Interviewer: This site on the NusG-like N-terminal domain-containing protein from Verrucomicrobiota mixes greasy side chains with charged ones and loop backbone. How does a 65-residue minibinder cover such a surface without stranding polar groups away from water?

The target sequence: MGNSVVRSVTQSASSLALVSEPVWFCLSTQPKREHLAATALRRHFGVECFSPRLRCRRLTQRGPIWFVEAMFPGYLFAKFVYSTQRRAVENSHGIRGIVHFGDRLATIPENVVTALQSRVGSEGIVTLDCSIKIGQSVQIIDGPFQGLEAVVTHLLSAKERIRVLFNFLGRAVEMEVPTEKVLAA

The starting binder: MIFSKIKRQLKKIFKKIKKKSKSEEEFLESVLNNKDFRKLAKFVLDEALYILLYIVGGEEFGKKR

Predicted starting complex, target first:
Amino acid sequence: MGNSVVRSVTQSASSLALVSEPVWFCLSTQPKREHLAATALRRHFGVECFSPRLRCRRLTQRGPIWFVEAMFPGYLFAKFVYSTQRRAVENSHGIRGIVHFGDRLATIPENVVTALQSRVGSEGIVTLDCSIKIGQSVQIIDGPFQGLEAVVTHLLSAKERIRVLFNFLGRAVEMEVPTEKVLAA
Amino acid sequence: MIFSKIKRQLKKIFKKIKKKSKSEEEFLESVLNNKDFRKLAKFVLDEALYILLYIVGGEEFGKKR
Repeated sequence: MGNSVVRSVTQSASSLALVSEPVWFCLSTQPKREHLAATALRRHFGVECFSPRLRCRRLTQRGPIWFVEAMFPGYLFAKFVYSTQRRAVENSHGIRGIVHFGDRLATIPENVVTALQSRVGSEGIVTLDCSIKIGQSVQIIDGPFQGLEAVVTHLLSAKERIRVLFNFLGRAVEMEVPTEKVLAA
Repeated sequence: MIFSKIKRQLKKIFKKIKKKSKSEEEFLESVLNNKDFRKLAKFVLDEALYILLYIVGGEEFGKKR
């Protein structure tokens, strides 16, 4: 009840036809065209858009570097009145469609969008230290040890690999894994 | 990409739960109560995890006439 699905994450098209207020939707875009699609929606239809980005630090052989990428690649968020603006939005340059679950459309509560907007600030970029550190706990997300938590013991700078230590069947196991196969906070 | 890893994990959870679910609402409740999903919450902002739930759910349920 406190986190009831009364704030449904989806609404039917028929119920949205009765809503006269703008609602936030998740839109699917052509790859790497999130910014251009948002610009087209704003310019041509005055649709409020949100396309957040991450500024992350990655360790390389020569030290940390920063790079910027879309927080949700292939998606953007737009606030519009479904009944009157749906077709204009769906046919806008770079838009593949509105994300939907079966016959129901993905709608996003205002407070979720507002909270994320406040974290990204006016530049629309969240700065995170995405680097993995020695001593950090990580979860293995692929391979025979998927699901286990391990501790990073070494950073292997040559090609984005780490050495991790975990307990398996009462034994200490140490192994190398690619950083893409672990999840760290 | 940081969220690509989480997206892959959510897809695995969603495929398992989708087999048992009869509606989108039942599916979403099952995901929210799933232990593996709760483990993911340790690694991301709540707002981002919520948005990823929408994205992956749309990919798993978004096909239909």

Designer: Each mutant is compared with the parent, the best design so far. All structures and binding outcomes here come from a prediction model, not from measurement.

Interviewer: Would M1L with I55M strengthen the binder's predicted grip?

Designer: The starting binder has no reliable pose, so neither Met1 at its tip nor Ile55 in helix 4 has known partners. No, the predicted grip weakens. The mutant is also unplaced, leaving no contacts to explain why.

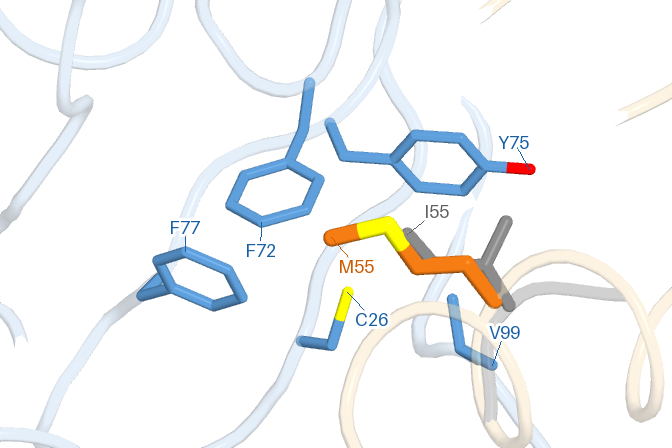
I55M near target Cys26, Phe72 and Tyr75, with the old side chain gray, the new one orange and target residues blue. Each close-up shows one of several predicted models, with close polar atoms joined by dashes; the text goes by what most predictions agree on, which may be fewer bonds.

Interviewer: Is the E25K, L45A mutant predicted to bind more strongly than the parent?

Designer: Binder Glu25 is in helix 2 and Leu45 in a loop, both without assignable contacts. No, it is predicted weaker. Its pose stays uncertain, as does the cause.

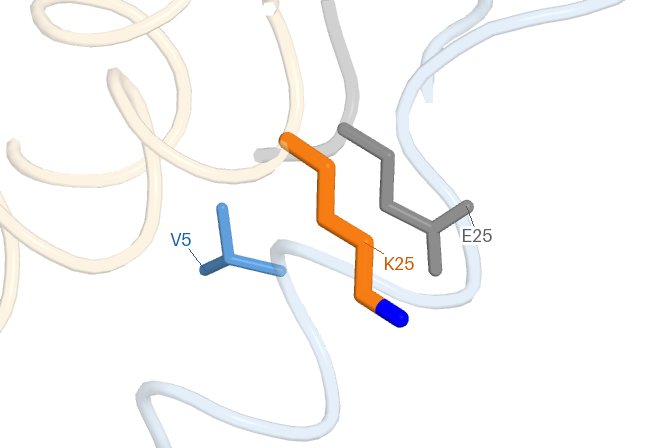
E25K beside target Val5.

Interviewer: Is F37Y likely to strengthen binding?

Designer: Binder Phe37 sits in helix 3, its partners unknown. Yes, stronger binding is predicted, and this becomes the parent. Tyr37 adds a hydroxyl but makes no lasting contact with the target, so contacts don't explain the gain.

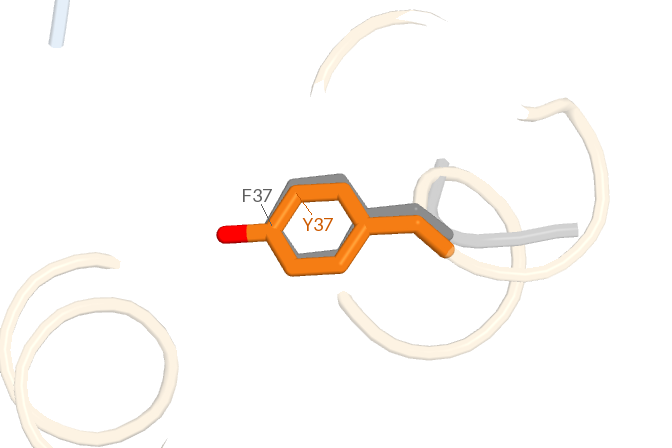
F37Y, with no target residue near enough to draw.

Interviewer: Would K7I tighten the modelled grip?

Designer: Binder Lys7, in helix 1, grazes target Tyr75. No, the modelled grip weakens. Ile7 only brushes target Pro73, so it may trade away a charge while burying little. A new salt bridge from binder Glu25 to target Arg7 apparently doesn't compensate.

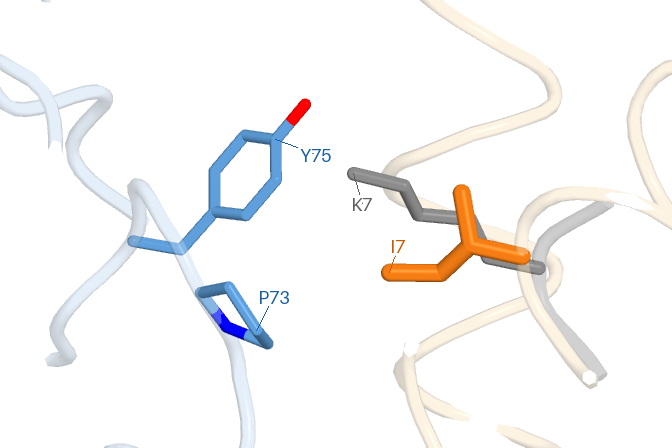
K7I near target Pro73 and Tyr75.

Interviewer: Is the G58A, G62N mutant expected to be a stronger binder?

Designer: In binder helix 4, Gly58 skims target Val99 and His100, and Gly62 hydrogen-bonds to His100 through its backbone. Yes, it is predicted stronger, and both substitutions are kept. Ala58 rests on target Phe101, while Asn62 lies against His100 and hydrogen-bonds to the backbone of target His100 and Gly102. Binder Ile2 also gains target Leu183. Replacing glycines may steady the helix and improve the fit, though neither substitution can be credited alone.

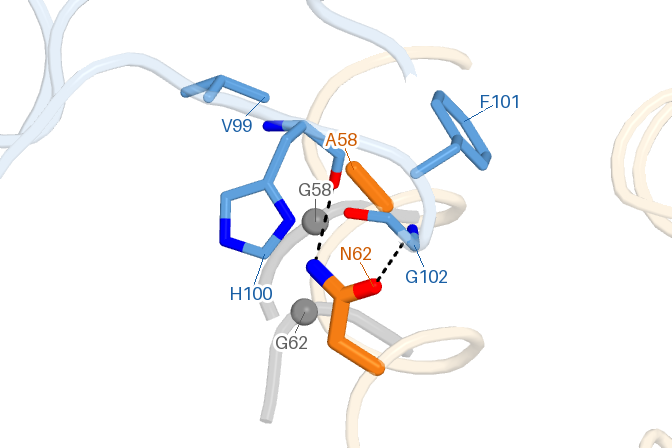
G62N and G58A beside target Val99, His100, Phe101 and Gly102.

Interviewer: Is F43V likely to strengthen binding?

Designer: Binder Phe43, in helix 3, lies against target Gln139, Leu183, Ala184 and Ala185. No, binding is predicted to be far weaker. The mutant has no dependable pose, probably because valine is too short to span that patch.

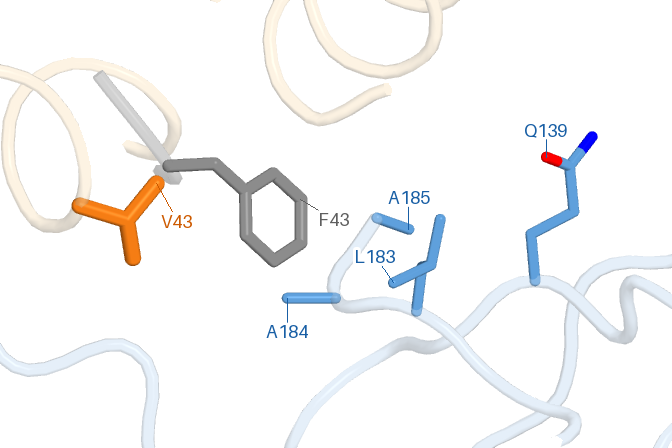
F43V beside target Gln139, Leu183, Ala184 and Ala185.

Interviewer: Would R8K strengthen the predicted grip?

Designer: Binder Arg8, in helix 1, forms a salt bridge with target Glu180. No, the predicted grip weakens. Lys8 finds no steady partner, and binder Tyr50 loses target Val5, although binder Phe27 gains target Phe101. Charge alone seems insufficient without arginine's reach and broad hydrogen-bonding tip.

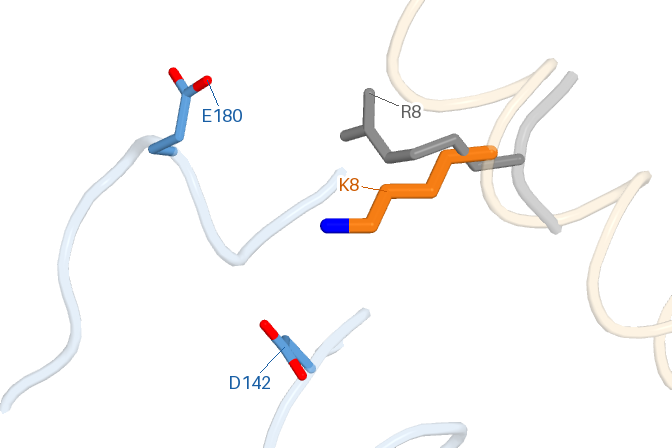
R8K near target Asp142 and Glu180.

Interviewer: Is the F61I, N62G mutant predicted to bind more strongly?

Designer: In binder helix 4, Phe61 leans on target Phe101, and Asn62 holds the neighbouring backbone. No, it is predicted weaker. Both replacements merely graze Phe101. Binder Ile2 loses target Leu183, and binder Phe3 shifts from target Leu54 and Met71 to Phe72 and Pro73. Lost ring packing, lost hydrogen bonds or both could be responsible.

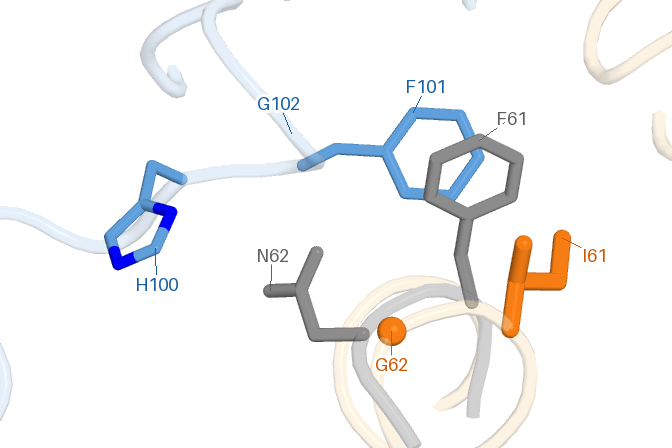
N62G and F61I beside target His100, Phe101 and Gly102.

Interviewer: Is Q9A with L28D likely to strengthen binding?

Designer: Binder Gln9, in helix 1, touches target Ile141 and hydrogen-bonds to its backbone. Binder Leu28, in helix 2, meets target Val6 and Phe101. No, predicted binding falls sharply, and the pose becomes uncertain. Aspartate probably suits that greasy patch poorly, but alanine also gives up a hydrogen bond, and the effects can't be separated.

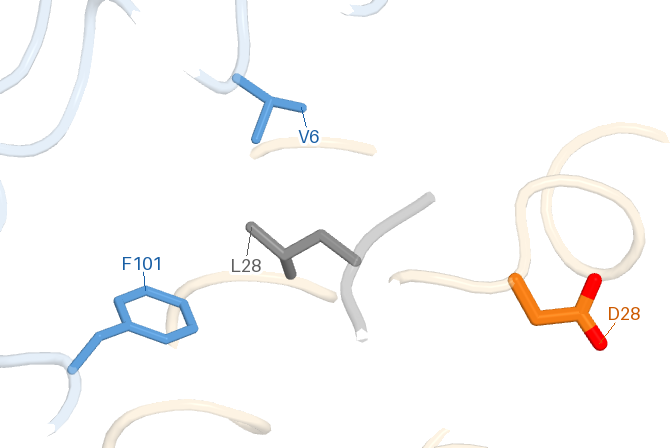
L28D near target Val6 and Phe101, with the mutant laid onto the parent's pose.

Interviewer: Would L45F with I51L tighten the modelled grip?

Designer: Binder Leu45, in a loop, touches target Arg119. Binder Ile51, in helix 4, sits against target Phe72, Phe77 and Val112. Yes, modelled binding strengthens, and both carry forward. Keeping those partners, Phe45 adds target Leu116 and Val126, and Leu51 adds target Ile108. Binder Glu24 now touches and hydrogen-bonds to target Thr10, and binder Glu47 forms a salt bridge with Arg119. Fuller hydrophobic packing plausibly explains the pair's gain.

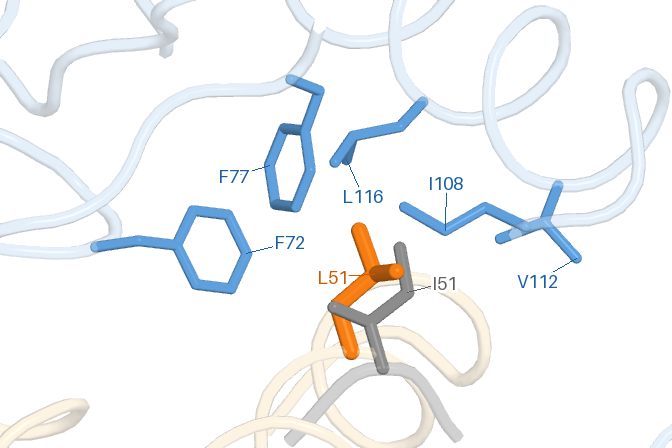
I51L among target Phe72, Phe77, Ile108, Val112 and Leu116.

Interviewer: Is the Y54L, F61Y mutant expected to be a stronger binder?

Designer: Binder Tyr54, in helix 4, contacts target Val9, Phe101, Ala106, Thr107 and Ile108, hydrogen-bonding to the backbone of Val9 and Thr107. Binder Phe61 rests on Phe101. No, it is predicted weaker. Leu54 retains only Phe101 and Ala106, while Tyr61 keeps Phe101. Binder Glu24 loses target Thr10, though binder Leu32 and Glu59 gain target Val5 and Tyr75, respectively. Leucine's shape or the added hydroxyl at 61 might be the cost.

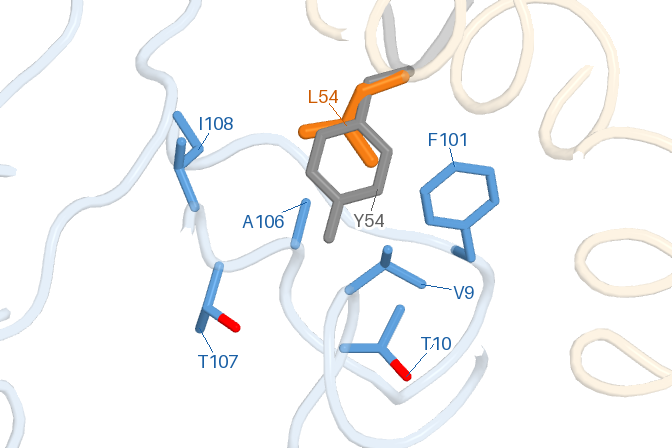
Y54L near target Val9, Phe101, Ala106, Thr107 and Ile108.

Interviewer: Is F61S likely to strengthen binding?

Designer: The parent's Phe61 lies against target Phe101. No, it is predicted to weaken binding. Ser61 hardly reaches that ring, binder Leu28 loses it too, and binder Ile55 leaves target Cys26, though binder Met1 gains target Arg58. A small polar side chain probably covers Phe101 poorly.

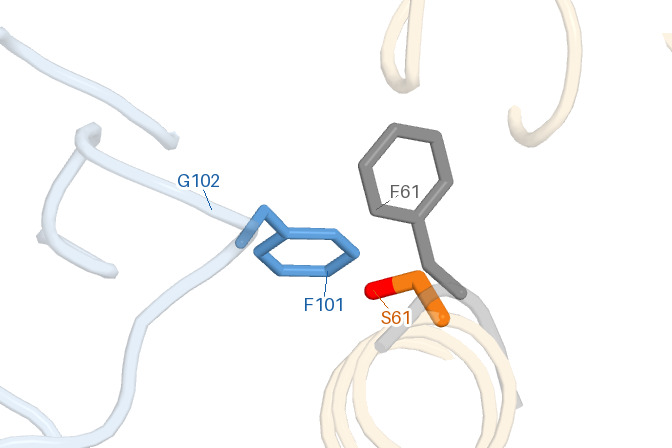
F61S beside target Phe101 and Gly102.

Interviewer: Would F45I with N62M strengthen the predicted grip?

Designer: Binder Phe45 contacts target Leu116, Arg119 and Val126, while binder Asn62 bonds to the backbone of target His100 and Gly102. No, the predicted grip is far weaker, with no trustworthy pose. Methionine cannot reproduce the amide's hydrogen bonds, and isoleucine lacks the ring's reach. Either could matter.

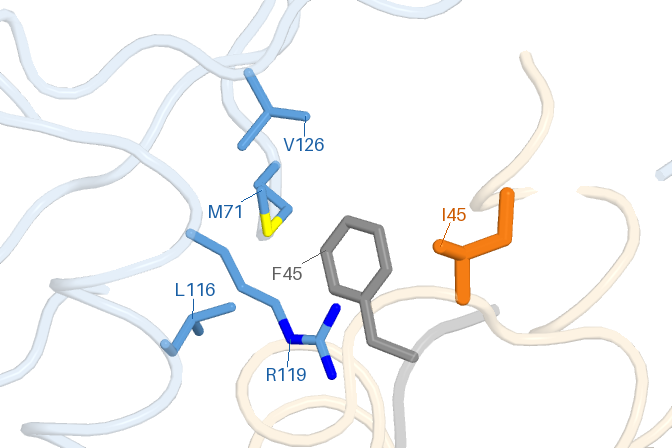
F45I near target Leu116, Arg119 and Val126, with the mutant laid onto the parent's pose.

Interviewer: Is the M1Y, L51I mutant predicted to bind more strongly?

Designer: Binder Met1 touches target Leu54, and binder Leu51 meets target Phe72, Phe77, Ile108 and Val112. No, it is predicted weaker. Tyr1 rests on target Arg58 and makes a backbone hydrogen bond to target Glu69, and binder Phe3 gains Phe72. Ile51 loses Ile108, which may outweigh those additions, although the tyrosine could also be unfavourable.

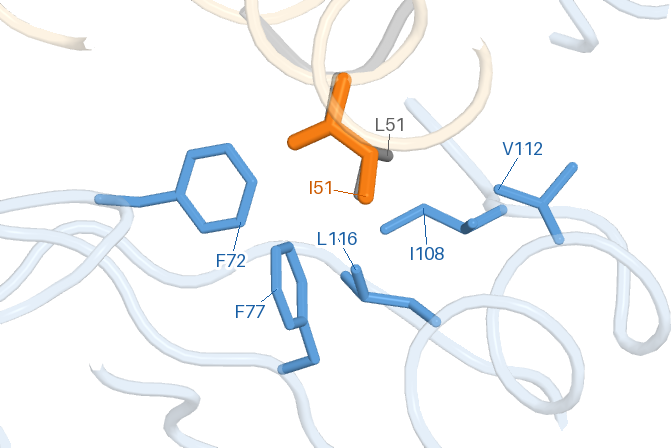
L51I among target Phe72, Phe77, Ile108 and Val112.

Interviewer: Is I6Y likely to strengthen binding?

Designer: Binder Ile6, in helix 1, presses against target Leu183. No, predicted binding drops steeply, and the binder can no longer be placed reliably. Tyrosine may be too bulky there, crowding either the target or the binder's own helices.

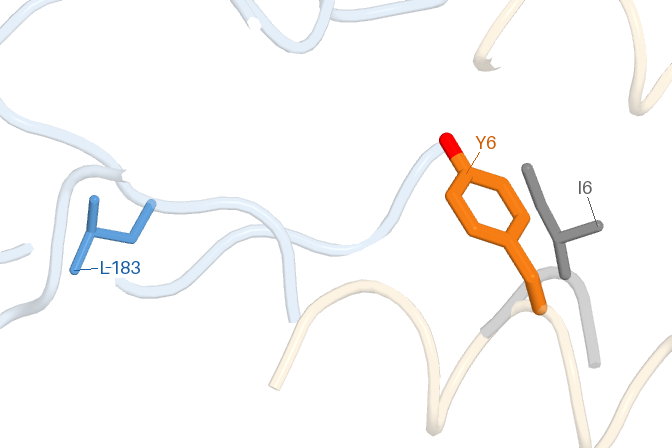
I6Y beside target Leu183.

Interviewer: Would Y54I tighten the modelled grip?

Designer: Binder Tyr54 still spans target Val9, Phe101 and Ala106 through Ile108, with its hydrogen bonds to the target backbone. Yes, modelled binding strengthens, and this becomes the parent. Ile54 touches just Val9 and Phe101, while binder Leu28 gains Val9 and binder Met1 gains target Cys56. Those hydrogen bonds appear dispensable, and a compact branched side chain may let its neighbours settle closer. Leucine missed Val9, but it came with F61Y, so that comparison is imperfect.

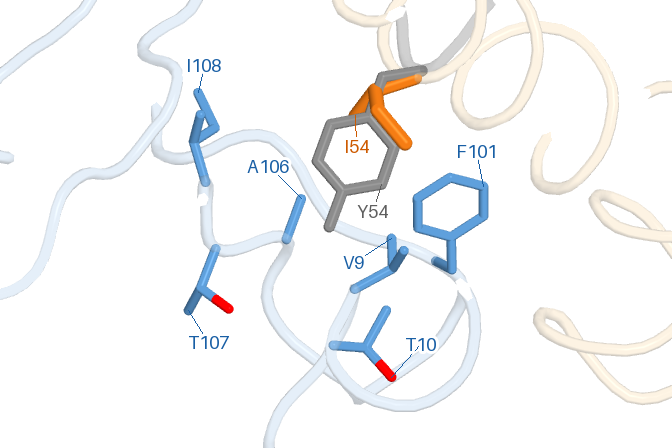
Y54I near target Val9, Phe101, Ala106, Thr107 and Ile108.

Interviewer: Is the L51I, N62G mutant expected to be a stronger binder?

Designer: Binder Leu51 sits among target Phe72, Phe77, Ile108 and Val112, and binder Asn62 holds the backbone of target His100 and Gly102. No, it is predicted much weaker. Ile51 again loses Ile108, and Gly62 has no steady partner. Binder Met1 and Glu24 lose target Cys56 and Thr10, respectively, while binder Phe3 and Tyr50 gain target Phe72 and Val9. Weakening separate footholds of helix 4 together probably loosens the interface.

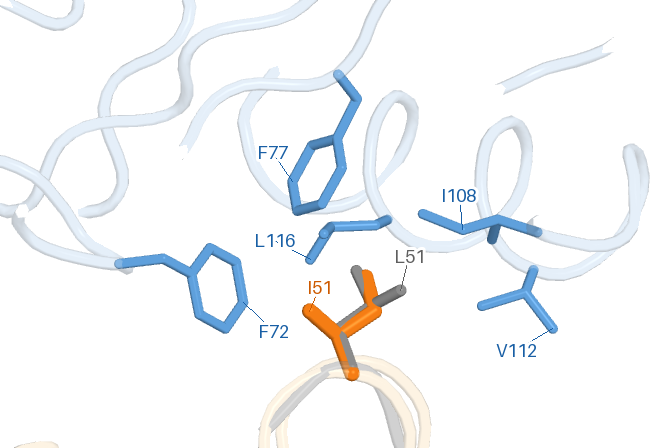
L51I beside target Phe72, Phe77, Ile108, Val112 and Leu116.

Interviewer: Which design comes out best overall?

Designer: The one carrying F37Y, L45F, I51L, Y54I, G58A and G62N. It is predicted to bind far better than the start, with a confidently modelled interface.

Its sequence: MIFSKIKRQLKKIFKKIKKKSKSEEEFLESVLNNKDYRKLAKFVFDEALYLLLIIVGAEEFNKKR

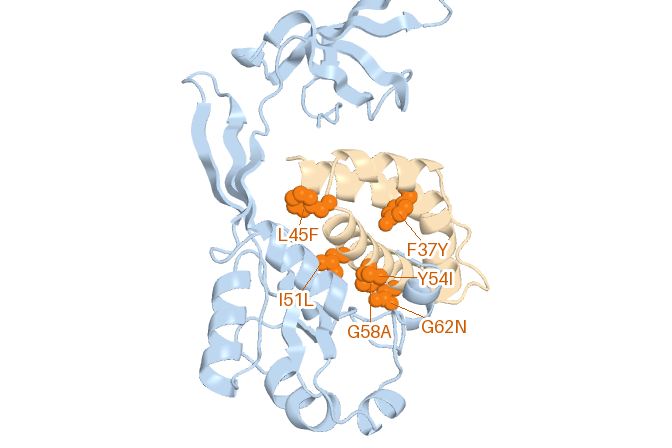
The final complex, with the target pale blue, the binder pale orange and side chains that differ from the start as orange spheres.

Interviewer: What does this target want from a binder?

Designer: The predictions favour closely fitted hydrophobic side chains. Around target Leu183, that means a ring at binder position 43 and isoleucine rather than tyrosine at 6. Around target Phe101, it means binder Phe61 and a compact Ile54, alongside Leu28 and Ala58. Binder Leu51 reaches target Ile108, and binder Phe45 covers target Leu116 and Arg119.

They also favour precise polar partners: binder Arg8 for target Glu180, and the amides of binder Gln9 and Asn62 for the target's loop backbone. The evidence for binder positions 9, 28, 45, 51, 58 and 62 comes only from paired substitutions, so it is less certain.

On the binder, the predictions argue against shrinking the rings at 43, 45 and 61, adding bulk at 6, swapping Arg8 for lysine, removing those amides, or setting a charge against the target's greasy Val6 and Phe101.